# Binding DNA polymerase III subunit chi with a minibinder

How can a small protein grip a surface that is oily in places and charged in others? The site on DNA polymerase III subunit chi from Ectothiorhodospiraceae mixes aromatic rings, acidic side chains and loop backbone. Any polar group buried there gives up water and needs a new partner.

Target sequence: MAQTPRIDFYVLTTVAAAARELFCCRLTEKAYRQGYRVFILTGDKALTQALDLQLWTFRAGSFVPHATLGQADDEPVVLGEQPPRLAVDLLINLAAHCPNHWQRLSRIAEIVTQQPESLELARERFRCYRNDGAQPTYHRLAPP

Starting binder, 93 residues: MTKEELEKIYEKFVEEGGGEEEKEKFLKALRELAEEDLEYVRDFLSAALAENPSESLFDVVEELMEEYVGESKRVKYLLRQVKRRFKEWKKRQ

Backbone model:
């Protein structure tokens, strides 16, 4: 069946960049346990390195099989600075702009903090998706 | 083997700097618990590597996971990650 892009914006109640990273790790683990192939688009090498380690450590006893794009073989979770060529079920976008060729993806998760710059960039990405015909959805989240 | 007993053996292994005697005690405990709950042991070792990386700990994890690599895709992935982490860790020493 043809899949249309499902785009979810998860709006956190905090300004902390660390909360965005933690939410990314938790969402990734949830998706992985549900059988999803996940790509985390970081747009930034330092963020790739930080998340590569955090996926090991964010929750005691967690294990999320993952690799960076340059090291990946058949791992269900891959991280990279540029959009993947491989097929994925979920792309988590941590980069500043809409991913190139996002229309071909099945599902996109966006994570937004209350930091003013984060909000401004998120509005730009929301407009990018809307201007090309997508119907992104907001989810306002309380902390667990 | 209980999870509490494993934790004590691990703490001793770390305190003693990963010496051969404590490494063998750790491996024995890990093997015993892995027969009952491989998933727990896998997750335990992943956390241990993140918390207290050392050449002896990488050796333990690699040795144990090689024994199970044919039984689980998750063990295959862990072994692959351990080998990559060890190479990265060694470069930074």
């Amino acid at each position: 069946m043809a899949q249309t892009p499902r785009i979810d914006f998860y709006v956190l109640t905090t300004v902390a960049a660390a909360a965005r990273e933690l939410f990314c790790c938790r969402l990734t683990e949830k998706a992985y346990r549900q059988g999803y192939r996940v790509f985390i688009l970081t747009g930034d090498k330092a963020l790739t390195q930080a998340l590569d380690l955090q996926l090991w450590t964010f929750r005691a006893g967690s294990f999320v099989p993952h690799a960076t794009l340059g090291q990946a073989d058949d791992e269900p979770v891959v991280l990279g600075e540029q959009p993947p060529r491989l097929a994925v079920d979920l792309l988590i976008n941590l980069a500043a702009h809409c991913p190139n060729h996002w229309q071909r993806l099945s599902r996109i998760a966006e994570i937004v903090t209350q930091q003013p710059e984060s909000l401004e960039l998120a509005r730009e990405r929301f407009r990018c998706y809307r201007n090309d015909g997508a119907q992104p959805t907001y989810h306002r989240l309380a902390p667990p | 083997m209980t999870k509490e007993e494993l934790e004590k053996i691990y703490e001793k292994f770390v305190e003693e700097g990963g010496g051969e005697e404590e490494k063998e005690k750790f491996l024995k405990a890990l093997r015993e618990l892995a027969e009952e709950d491989l998933e727990y042991v896998r997750d335990f070792l992943s956390a241990a590597l993140a918390e207290n990386p050392s050449e002896s700990l990488f050796d333990v994890v690699e040795e144990l996971m090689e024994e199970y690599v044919g039984e689980s895709k998750r063990v295959k992935y862990l072994l692959r990650q351990v080998k990559r982490r060890f190479k990265e860790w060694k470069k930074r020493q």

All structures and binding effects here are computed, and none is measured in a laboratory. Each variant adds a mutation to the incumbent, the best design so far, and is compared with it. Mutations are always in the binder.

## Helix 5 of the binder

Problem: What does Arg80→Val do to predicted affinity for the target?

Solution: It reduces it. Valine replaces a long, positive side chain with a short, oily one. Neither the starting design nor this variant docks convincingly, so no contacts explain the loss.

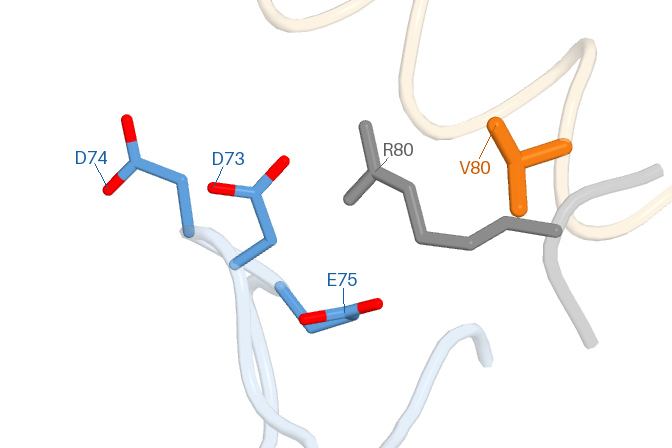
Arg80→Val with target Asp73, Asp74 and Glu75, showing the old side chain in gray, the new in orange and target residues in blue. These views use one predicted model apiece and draw its polar contacts as dashes; the discussion ignores those that don't recur across predictions.

Problem: Would the Arg80→Gly variant be expected to bind more weakly than the incumbent, or more strongly?

Solution: More weakly, most likely. Glycine removes the side chain and tends to loosen helices, but the binder's placement remains too uncertain to assign a cause.

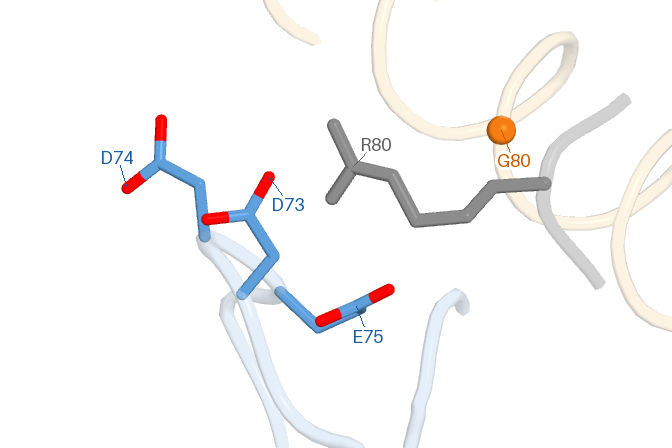
Arg80→Gly with target Asp73, Asp74 and Glu75.

Problem: True or false: Arg80→Ser changes predicted binding very little.

Solution: False; it deteriorates, again without a reliable docked structure. Valine, glycine and serine all lack arginine's reach and charge, which may matter on an acidic target. Arg80 stays.

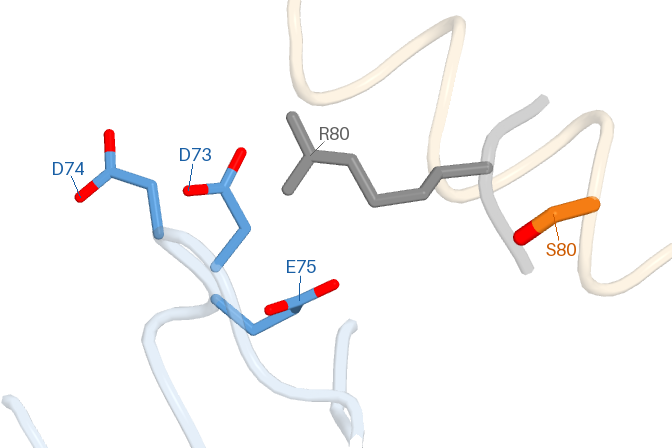
Arg80→Ser with target Asp73, Asp74 and Glu75.

Problem: Does the Arg74→Gly variant outperform the incumbent in predicted binding?

Solution: Yes, by a wide margin, and it becomes the incumbent. The binder now docks in a credible position, although Gly74 only grazes target Phe63. Perhaps the bulky arginine keeps the surrounding helix from seating.

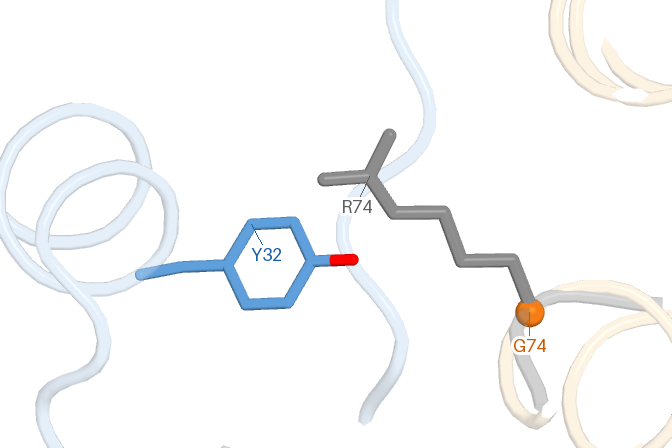
Arg74→Gly with target Tyr32.

## The center and rim of the site

Problem: Would Arg42→Trp help or hurt the modelled interaction?

Solution: Hurt, badly. Arg42, in binder helix 3, rests against target Phe63, and with tryptophan the docking becomes uncertain. A flexible arginine may fit beside that ring where a rigid indole cannot.

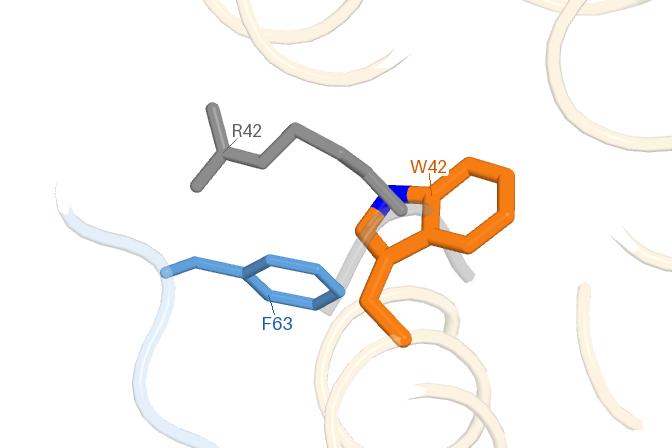
Arg42→Trp with target Phe63.

Problem: What does Arg84→Gln do to predicted affinity?

Solution: It reduces it sharply. Arg84, in helix 5, lies against target Gln71, whereas the variant has no dependable placement. Glutamine is shorter and neutral, but that contact alone hardly explains so large a fall.

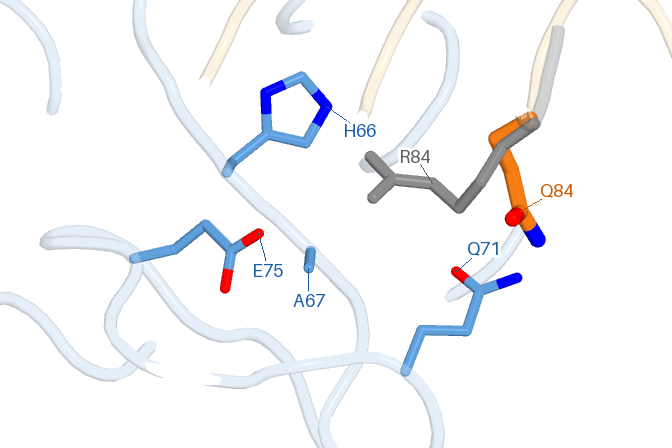
Arg84→Gln, laid onto the earlier design's pose, with target His66, Ala67, Gln71 and Glu75.

Problem: Should the Ala50→Tyr variant bind more weakly or more strongly in the model?

Solution: More weakly, most likely. Ala50, in helix 3, touches target Trp56 and Thr57. Tyrosine keeps only Thr57, and binder Ser46 loses its hydrogen bond to Trp56. The large ring probably props the helix away.

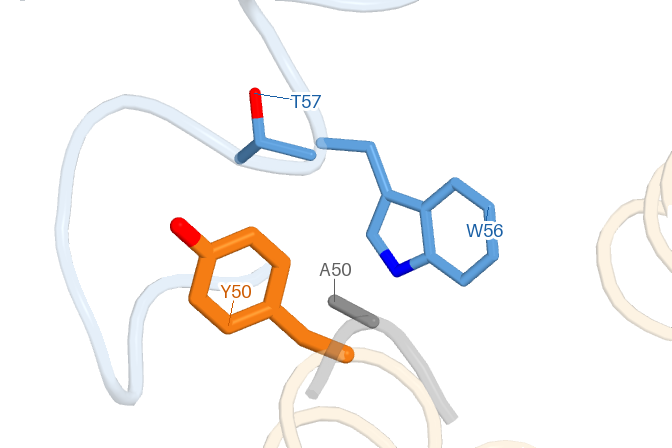
Ala50→Tyr with target Trp56 and Thr57.

Problem: True or false: Ser46→Asn leaves predicted binding nearly unchanged.

Solution: False; it improves, and the mutation is kept. Ser46, in helix 3, hydrogen-bonds to target Trp56 and contacts Phe63. Asparagine does both and adds a hydrogen bond to the backbone of target Ser62, presumably because its amide reaches farther.

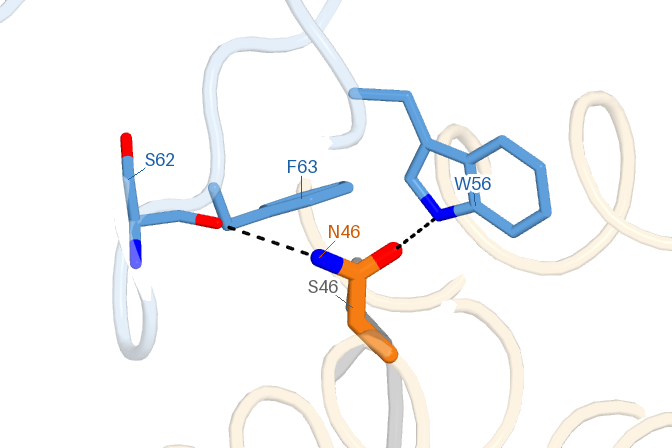
Ser46→Asn with target Trp56, Ser62 and Phe63.

Problem: Is Asn46→Lys predicted to outperform the new incumbent?

Solution: Yes, and it takes over. Where asparagine bonds to target Trp56 and Ser62, lysine hydrogen-bonds to the backbone of Trp56, Arg59, Ala60 and Ser62, while lying against Trp56, Ser62 and Phe63. Its charged tip likely suits a cluster of backbone carbonyls, and its hydrocarbon stem the rings.

Binder Ala47, Ala50 and Glu51 also gain contact with target Ala60. The improvement comes even though Ala50 leaves Trp56 and binder Arg84 loses a salt bridge to target Asp52.

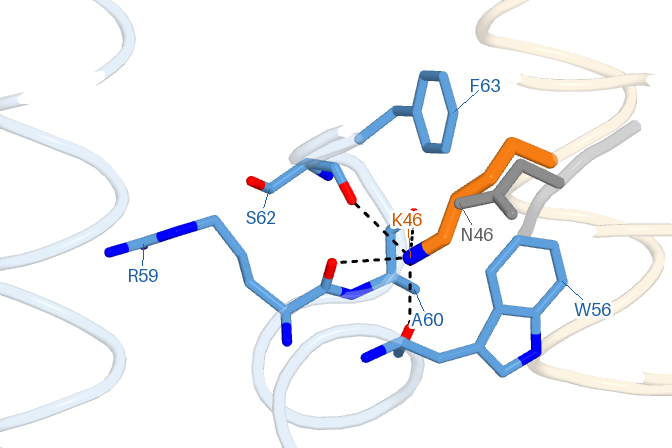
Asn46→Lys with target Trp56, Arg59, Ala60, Ser62 and Phe63.

## The surface around target Trp56

Problem: Would Leu78→Phe be expected to help or hurt the interaction?

Solution: Neither, really, so Leu78 stays. Either side chain, from helix 5, nestles against target Trp56 and Phe63. Binder Asp43 gains contact with target Gly61, but binder Ala47 and Ala50 lose Ala60, and Leu49 loses Trp56. The larger ring seems to rearrange the packing without improving it.

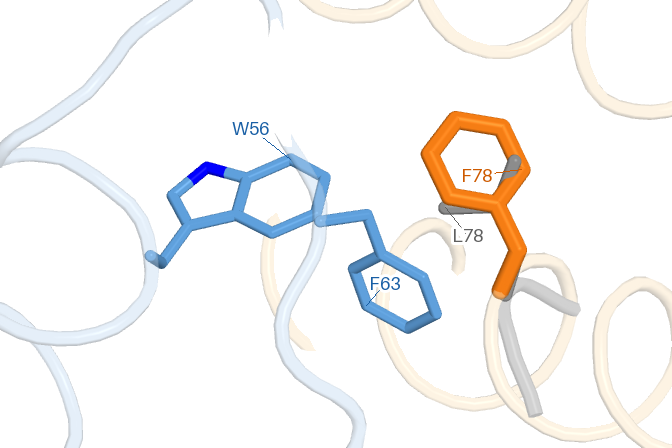
Leu78→Phe with target Trp56 and Phe63.

Problem: How does Arg85→Tyr affect computed affinity?

Solution: It reduces it greatly. Arg85, in helix 5, forms a salt bridge with target Asp52, hydrogen-bonds to its backbone and presses against Asp52 and Trp56. Tyrosine retains only the Trp56 contact.

Neighbors shift too: binder Gln81 switches its hydrogen bond to the backbone of target His66, and binder Arg84 trades that backbone for a salt bridge with target Glu75. Losing the charge pair with Asp52 is the likeliest cause of the fall.

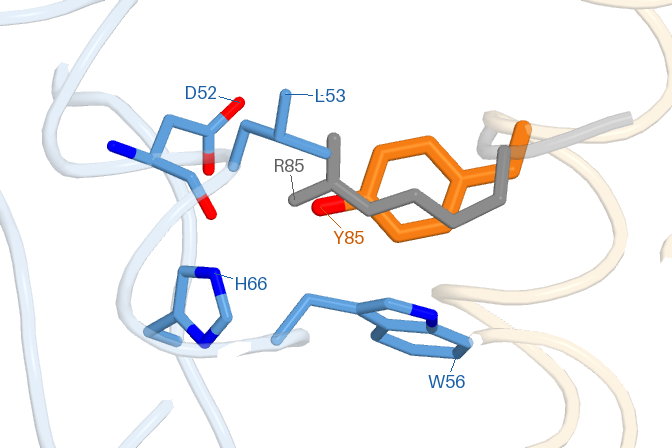
Arg85→Tyr with target Asp52, Leu53, Trp56 and His66.

Problem: Is the Ala50→Val variant predicted to bind more weakly or more strongly?

Solution: More strongly, most likely, and it becomes the incumbent. Alanine now touches only target Ala60, while valine reaches Trp56 and Thr57 as well. Together with the tyrosine result, this suggests room for modest nonpolar bulk but not a large ring.

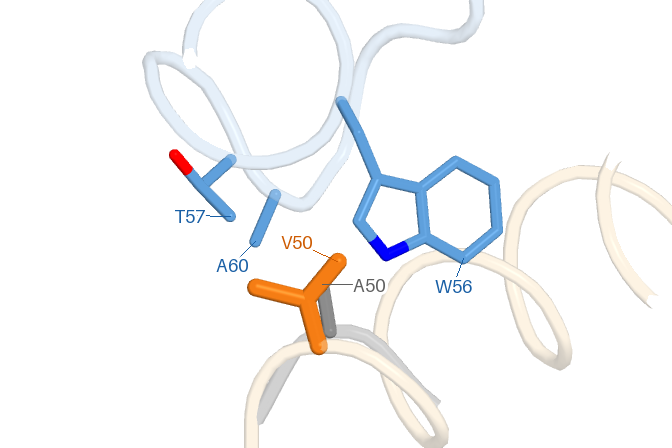
Ala50→Val with target Trp56, Thr57 and Ala60.

Problem: True or false: Lys46→Gly makes little difference to modelled binding.

Solution: False; it deteriorates severely. Lysine's hydrogen bonds to the target backbone vanish, leaving glycine to brush target Trp56. Binder Ala47, Val50 and Glu51 all lose target Ala60, which suggests that lysine anchors this stretch of helix 3.

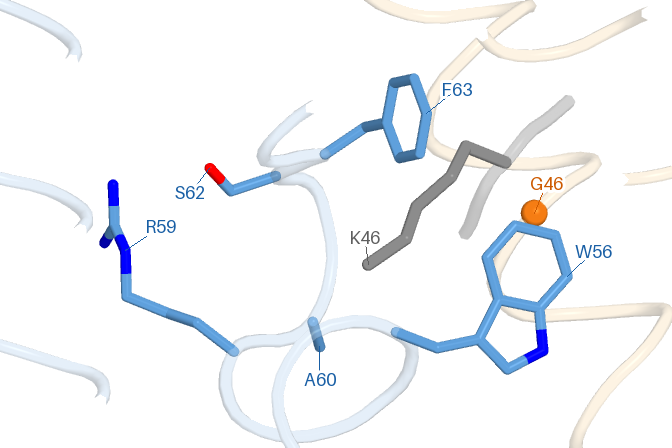
Lys46→Gly with target Trp56, Arg59, Ala60, Ser62 and Phe63.

## Where helix 5 meets the target

Problem: Does the Arg84→His variant outperform the incumbent in computed binding?

Solution: No, they perform alike, and Arg84 stays. Arginine hydrogen-bonds to the backbone of target His66 and leans on Gln71. Histidine instead bonds to target Asp52, and binder Glu88 no longer sits close to that like charge. These changes may offset each other. Arginine is thus replaceable here, despite glutamine's poor result in an earlier design.

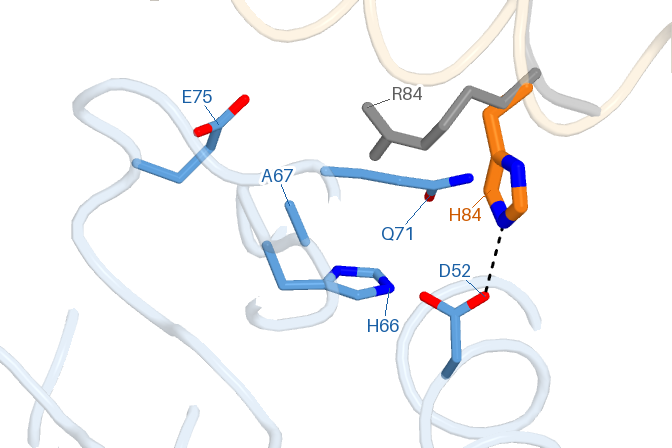
Arg84→His with target Asp52, His66, Ala67, Gln71 and Glu75.

Problem: Would Tyr77→Leu help or hurt predicted binding?

Solution: Neither, really, and Tyr77 remains. Tyrosine covers target Phe63, Pro65, Asp74, Glu75 and Pro76 and hydrogen-bonds to the Asp74 backbone. Leucine keeps only Phe63, Pro65 and Glu75. Binder Arg80 shifts its packing from target Asp73 to Glu75, and binder Arg85 gains a hydrogen bond to target His66. Nonpolar cover for Phe63 and Pro65 may be what matters most.

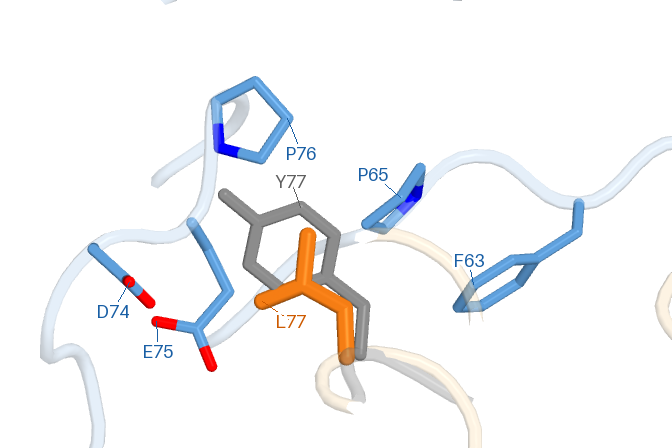
Tyr77→Leu with target Phe63, Pro65, Asp74, Glu75 and Pro76.

Problem: What happens to predicted affinity with Gln81→Val?

Solution: It drops. Both side chains contact target Trp56 and Phe63, but valine cannot make glutamine's hydrogen bond to target His66, a plausible reason for the loss. Binder Glu51 also loses target Ala60, and binder Arg80 no longer rests on target Asp73.

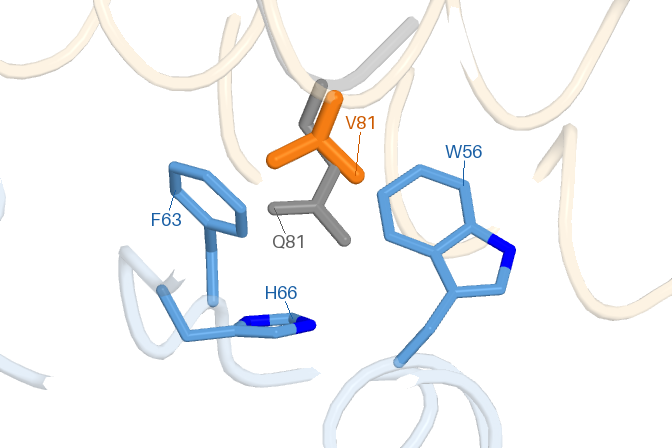
Gln81→Val with target Trp56, Phe63 and His66.

## What this target wants from a binder

The best design carries Ser46→Lys/Ala50→Val/Arg74→Gly. It docks with confidence and is predicted to bind far better than the starting design.

Final binder: MTKEELEKIYEKFVEEGGGEEEKEKFLKALRELAEEDLEYVRDFLKAALVENPSESLFDVVEELMEEYVGESKGVKYLLRQVKRRFKEWKKRQ

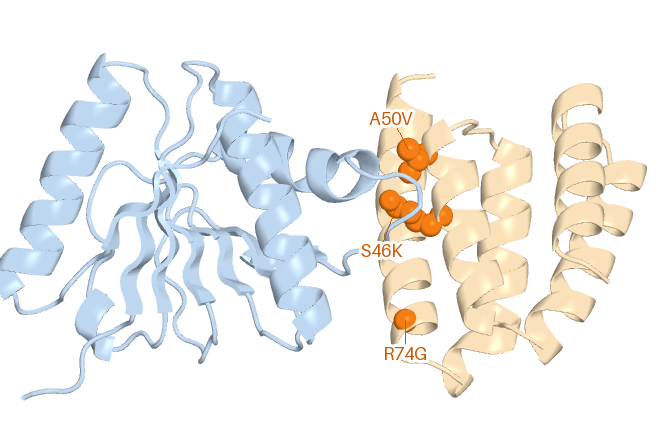
The final complex, with the target pale blue, the binder pale orange and side chains that differ from the start as orange spheres.

The predictions favor helices 3 and 5 sharing target Trp56 and Phe63. In helix 3, they favor lysine at 46 to meet the target's loop backbone, a compact nonpolar residue such as valine at 50, and arginine at 42 beside Phe63.

In helix 5, they favor glycine over arginine at 74, a hydrogen-bonding glutamine at 81 for target His66, and arginine at 85 for target Asp52. Arg80 forms salt bridges with target Asp73, Asp74 and Glu75 in the final model, though its substitutions all precede reliable docking. There is latitude at 77 (tyrosine or leucine), 78 (leucine or phenylalanine) and 84 (arginine or histidine).

The predictions argue against large aromatic rings at 42, 50 and 85, small neutral residues at 80, glycine at 46, valine at 81 and glutamine at 84.